User: The target is a HEAT repeat domain-containing protein from Paenibacillus: MEVWIEVIENHPQMRFWVAQNKSIPHEIMEILSGDSSERVRSMIASKSRLPEYLQIKMAQDHDPLVRQRIVFNKKAFTQVLQLLVQDEDQDIREKANQRLSQILND

The starting design is a 64-residue minibinder: MLSPEEKAEHKEQLRDLIDLAERLGREGSAEKAREMATLARTARRQIAAIENDEEFDPEADDDD

Backbone model:
């Protein structure tokens, strides 16, 4: 844990590359999910291991690019998709409805 | 496709990351060394992808 913190806090220019690692601890995913850079947050939003509480947080990100990554995440939870059907962005709403419709037809 | 300047910049950042990870791994416990070795390994794969004009897919190694 502390070595991950050393990298992302004392070398913030490397956060984008760190975010591309599958093995980053959940605590590091949480920190990076709040990064000022949309590129970093979008990488976290795409993770198949992203826990539900972070998916919920990032589905409410102010940047539609991050929310778009959530709605396209193949591991998106049904509850998260239900939040995104009310999104202000039309493309995000349409994708969320499409995915929920697929679940209901099962 | 990245420009030659973008490729050089990204590779330099990744080499710096590898050097940092290896230093932190040498200074730490066996668990910390393993964590930093994983970080360095991924960074080396990212360099190779840049050198081969390939996109790095972070989900390609996912066991989902």

Where do they meet?

Model: The binder's two helices lie against a largely helical target surface that includes V3, W4, V7, M14, W17, V18 and Q20. The binder's tail reaches target K22, M43, K47 and S48. All structures and binding outcomes here are computational estimates, not measurements.

User: Each round mutates the incumbent, the best binder so far. Take T38S with D61P. Binder T38, in helix 2, grazes target N21 and S23, while D61, in the tail, rests on target K22 with a backbone hydrogen bond. Is the target held more firmly?

Model: Yes, more firmly in the prediction, so this becomes the incumbent. S38 hydrogen-bonds to target N21 and S23, while P61 only brushes K22. Serine may position its hydroxyl more easily and proline may steady the tail, but their contributions can't be separated.

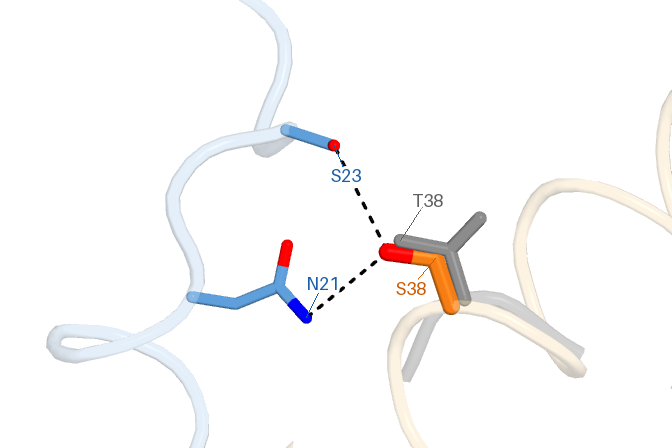
T38S beside target N21 and S23, with the old side chain gray, the new one orange and target residues blue. In every panel, a dashed line is a polar contact in that particular model; the text follows the consensus of the predictions, so the two can differ.

User: D64, at the binder's tip, has no lasting target contact. Does D64Q leave affinity intact?

Model: Yes, predicted affinity is about the same, and the incumbent stays. Q64 finds no steady partner either, so the charge there seems to matter little.

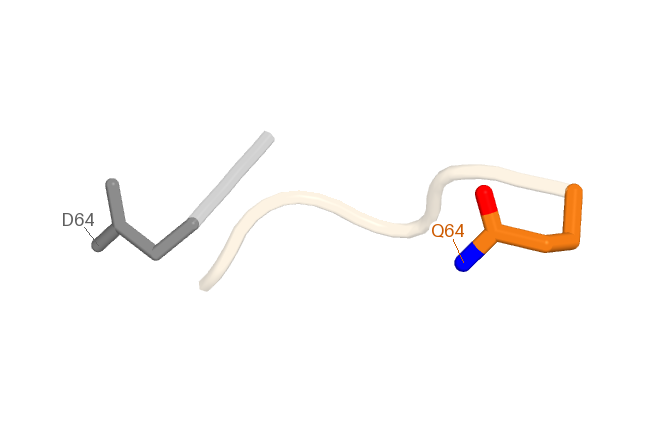
D64Q, with the old binder overlaid on the new pose and no target residue close enough to draw.

User: Binder L14, in helix 1, packs against target W17. How does L14D change affinity?

Model: The prediction is a large drop, with no reliable bound arrangement. Aspartate probably can't replace leucine's nonpolar surface against the tryptophan ring.

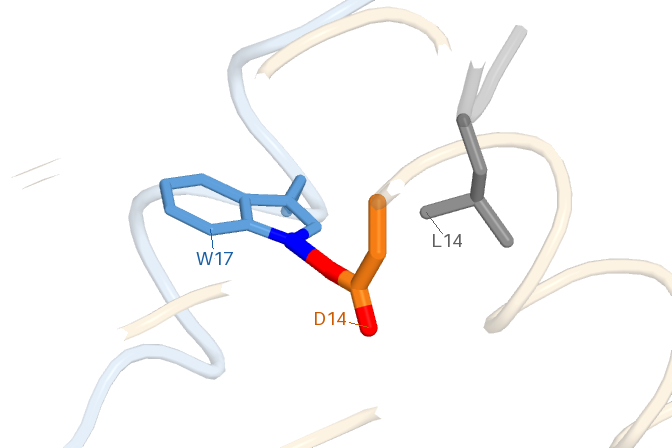
L14D with target W17.

User: Would L14Y, putting a ring at that same contact with target W17, bind more firmly?

Model: No, predicted binding is far weaker, again without a trustworthy pose. Ring stacking is attractive in principle, but this space may fit only something of leucine's size and shape.

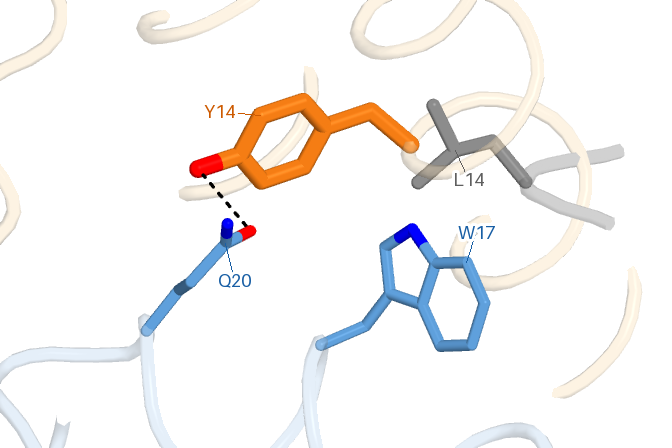
L14Y with target W17 and Q20.

User: Binder L17, in helix 1, touches target M14 and W17. E59, in the tail, forms a salt bridge with target K47 and hydrogen-bonds to S48. Does affinity survive L17M with E59F?

Model: No, computed affinity falls sharply. M17 keeps the same partners, while F59 moves to target S42, M43, S46 and R69. Losing the tail's polar anchor is a plausible cause, though the more flexible methionine could also contribute.

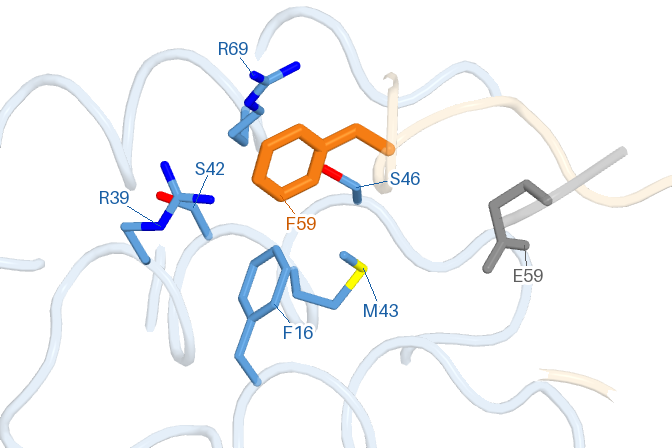
E59F with target F16, R39, S42, M43, S46 and R69, the old binder overlaid on the new pose.

User: Back to binder L14, which sits against target W17. What does L14K do?

Model: It lowers expected affinity greatly, and no dependable pose emerges. Lysine can pair with aromatic rings, yet it fares like aspartate and tyrosine. Together they suggest a need for both nonpolar character and a close fit.

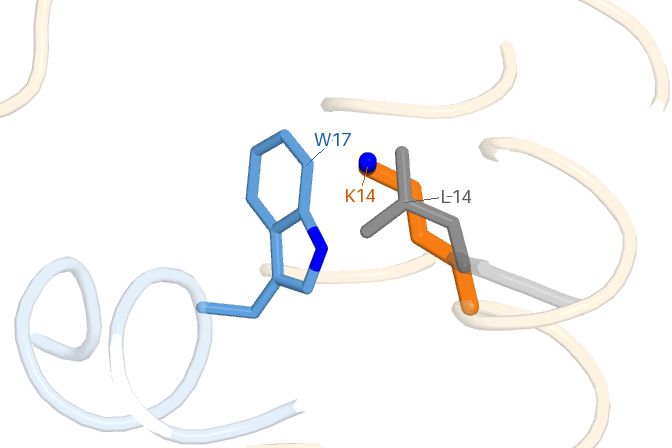
L14K with target W17.

User: Binder L24, in helix 1, leans on target V3 and E6. Does L24V tighten the hold?

Model: No, the modelled hold is weaker. V24 touches V3 but loses E6, and binder S38 loses a hydrogen bond to target N21, despite added packing along helix 2. Valine is probably too short, and it suits helices less well.

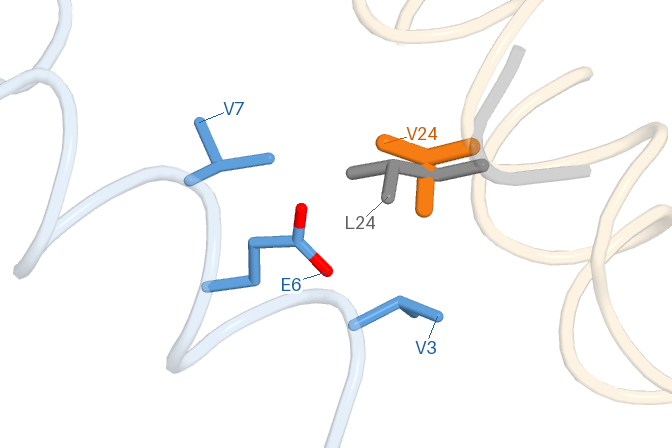
L24V with target V3, E6 and V7.

User: Is affinity preserved by D16E with L24F? Binder D16, in helix 1, just skims target M14, and L24 meets target V3 and E6.

Model: No, predicted affinity drops steeply. E16 now packs against M14, and F24 keeps both of leucine's partners, so the contacts don't explain the loss. The ring may fit awkwardly, but neither mutation is isolated.

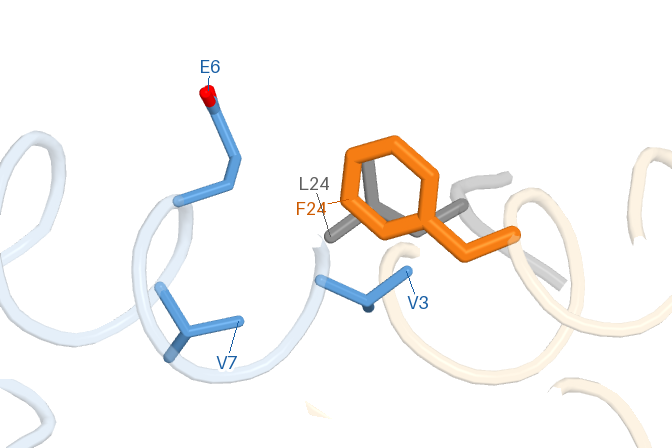
L24F with target V3, E6 and V7.

User: Binder Q46, in helix 2, lies against target W17 and hydrogen-bonds to target Q20. What is the effect of Q46R?

Model: Affinity is predicted to fall. R46 still touches W17 but loses the bond to Q20. A long, charged side chain may be a poor match for this spot.

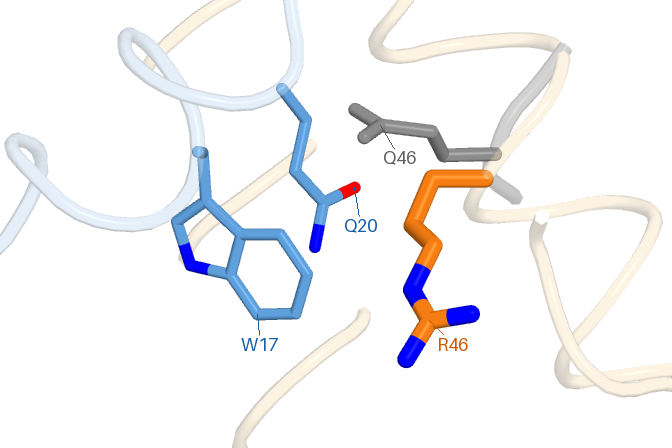
Q46R with target W17 and Q20.

User: And Q46I, replacing the same glutamine beside target W17 and Q20? Is binding firmer?

Model: Yes, it is predicted to be firmer, making this the incumbent. I46 packs against both W17 and Q20. Since it also gives up the hydrogen bond, that bond looks dispensable when compact nonpolar packing replaces it, which arginine apparently doesn't supply.

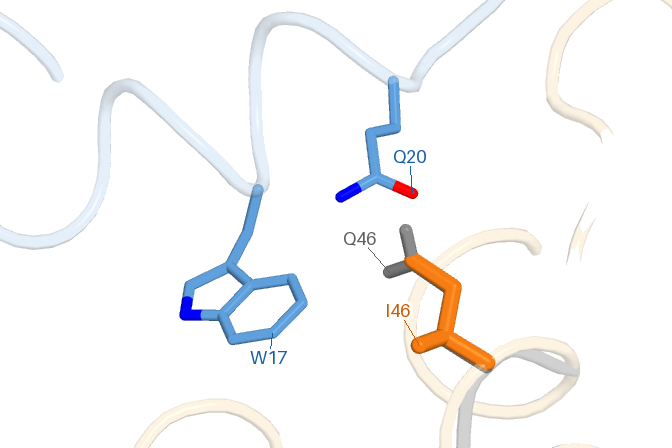
Q46I with target W17 and Q20.

User: Binder Q13, in helix 1, hydrogen-bonds to target W17. Does affinity hold up with Q13F?

Model: No, it drops a long way in the prediction, which yields no credible pose. Phenylalanine can't make that hydrogen bond, and its bulk may crowd the tryptophan.

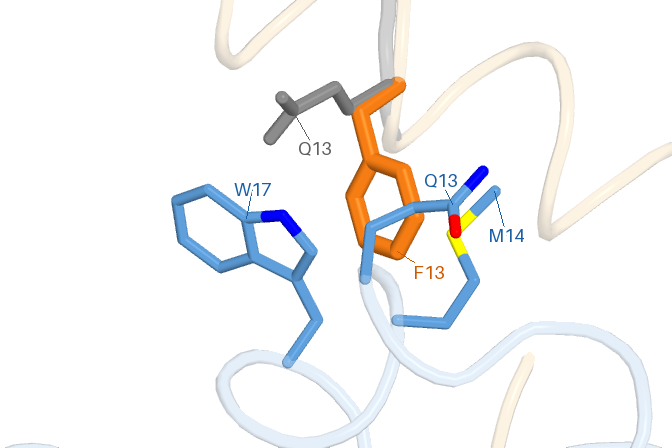
Q13F with target Q13, M14 and W17, the variant overlaid on the earlier design's pose.

User: Binder M36, in helix 2, nestles against target V3 and W4. How does M36Q affect affinity?

Model: It raises predicted affinity and is carried forward. Q36 itself hardly reaches V3, but binder E31 and E35 gain backbone hydrogen bonds to target M1 and E2, respectively, while E35 loses its bond to W4. A rearrangement around the target's N-terminus may outweigh the lost packing.

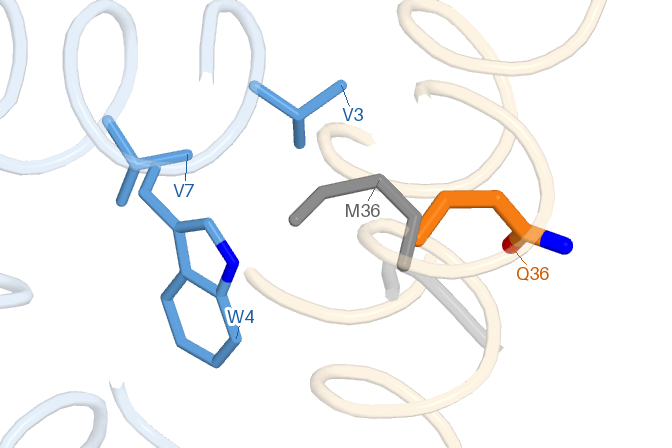
M36Q with target V3, W4 and V7.

User: Now K32E with Q36M, restoring the methionine. Binder K32, in helix 2, touches target V3 and forms a salt bridge with target E2, while Q36 only grazes V3. Does this bind more firmly?

Model: Yes, by prediction, and it becomes the incumbent. E32 touches only V3, M36 packs against V3 and W4 again, and binder E35 regains its hydrogen bond to W4. This design differs from the earlier Q46I incumbent by K32E alone, so glutamate helps when methionine is at 36. The contacts don't make clear why, but the salt bridge appears unnecessary.

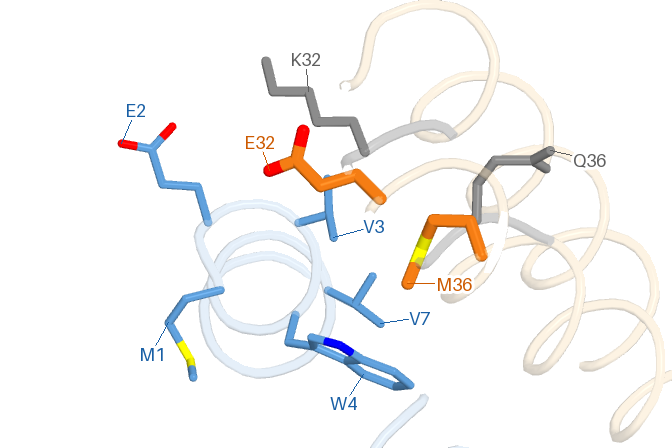
K32E and Q36M with target M1, E2, V3, W4 and V7.

User: Binder S38 hydrogen-bonds to target N21, and P61 brushes target K22. Does reverting both, with S38T and P61D, leave affinity intact?

Model: No, computed affinity drops. T38 keeps only the backbone bond to N21, D61 hardly touches K22, and binder A60 loses its backbone bond to K22. This supports the serine and proline as a pair, without showing which matters more.

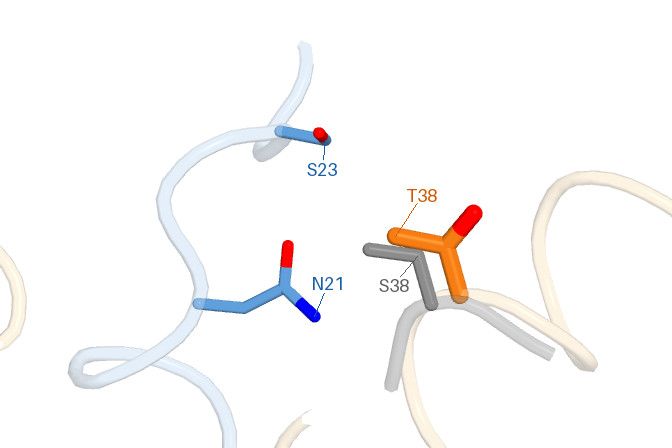
S38T with target N21 and S23.

User: Binder E12, in helix 1, has no regular partner on the target. What does E12Q change?

Model: Predicted affinity is essentially unchanged, so the incumbent stands. Q12 also stays out of the interface, which is probably why removing the charge does so little.

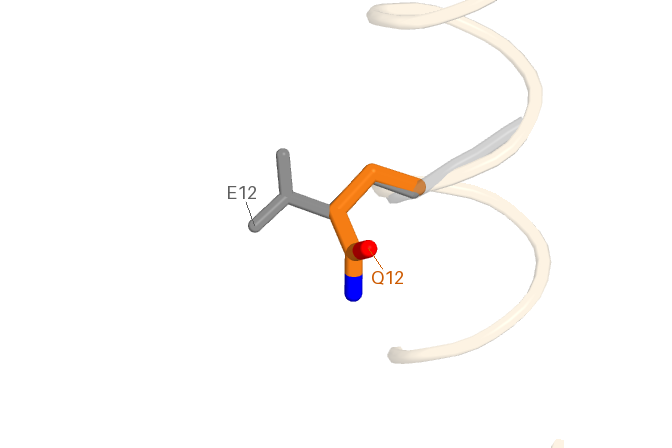
E12Q, with no target residue close enough to draw.

User: Binder D19, on the same helix, also lacks a steady target contact. Does D19A strengthen binding?

Model: No, modelled binding is about equally firm, and the mutation isn't kept. A19 makes no lasting contact, and alanine's preference for helices brings no evident gain.

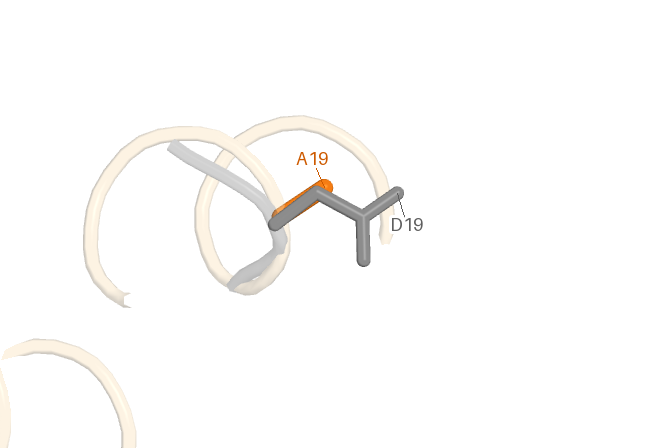
D19A, with no target residue near enough to show.

User: Binder H10, in helix 1, packs against target W17, while E54, in the tail, has no stable target contact. Is affinity maintained with H10Q and E54V?

Model: Yes, expected affinity stays about level, and the incumbent remains. Q10 still lies against W17, and V54 finds no partner. That contact with the tryptophan doesn't seem to require a ring.

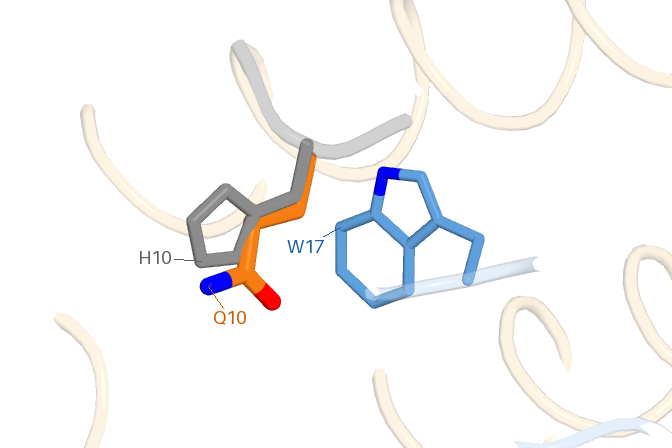
H10Q with target W17.

User: Binder L17 rests on target M14, and I46 on target W17 and Q20. How do L17I and I46L together alter affinity?

Model: They reduce it severely in the prediction, leaving no convincing pose. Each mutation only moves a branch point in the side chain, so shape probably matters at one or both positions.

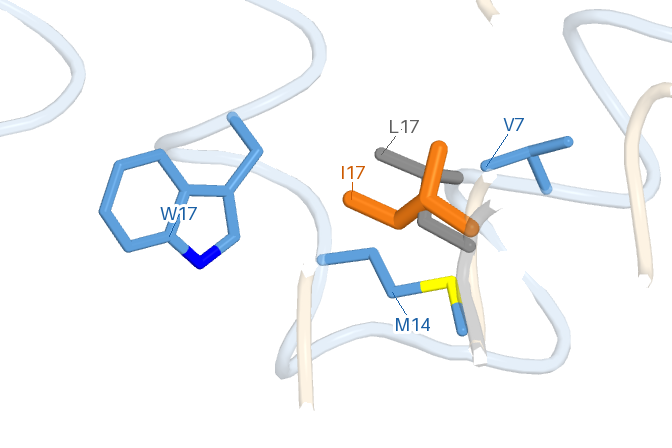
L17I with target V7, M14 and W17.

User: In helix 2, binder E35 packs against and hydrogen-bonds to target W4, and M36 touches target V3 and W4. Do E35D and M36R give a firmer hold?

Model: No, the predicted hold is much weaker. D35 keeps its W4 contacts and adds a bond to the backbone of target M1, while R36 touches only V3. Binder T42 and A60 also lose contacts with target Q20 and K22, respectively. Leaving W4 was compatible with a gain for Q36, so arginine's charge and length, or the shorter acid at 35, are likelier causes.

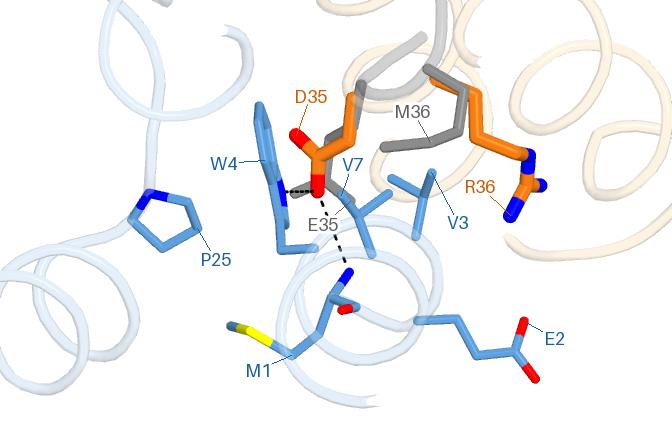
E35D and M36R with target M1, E2, V3, W4, V7 and P25.

User: Which design comes out best overall?

Model: The one carrying K32E, T38S, Q46I and D61P. It is predicted to bind far better than the starting design, with a confidently modelled interface: MLSPEEKAEHKEQLRDLIDLAERLGREGSAEEAREMASLARTARRIIAAIENDEEFDPEAPDDD

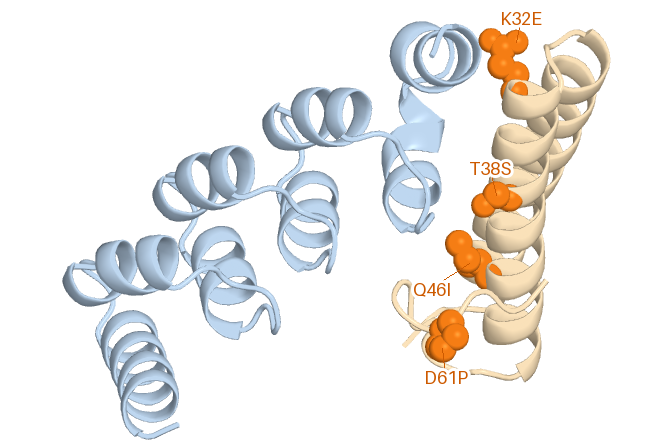
The final complex, with the target pale blue, the binder pale orange and side chains that differ from the start as orange spheres.

User: So what does this target want from a binder?

Model: The predictions favor a close fit around target W17, with leucine at binder position 14, a hydrogen-bonding glutamine at 13 and isoleucine at 46, which also covers target Q20. Binder L17 against target M14 seems worth keeping, though it changes only in paired mutations.

Near the target's N-terminus, they favor leucine's reach at binder position 24 and glutamate at 32. The best design covers target W4 with E35, M36 and L39, although glutamine is also workable at 36. Binder S38, hydrogen-bonded to target N21, is favored together with P61, and E59 appears to anchor the tail at target K47 and S48. Binder positions 10, 12, 19, 54 and 64 tolerate the substitutions tried.

The predictions argue against charge or an aromatic ring at binder position 14, phenylalanine at 13, valine at 24 and arginine at 46. Phenylalanine at 24 or 59 and arginine at 36 are also suspect, though each comes with a second mutation.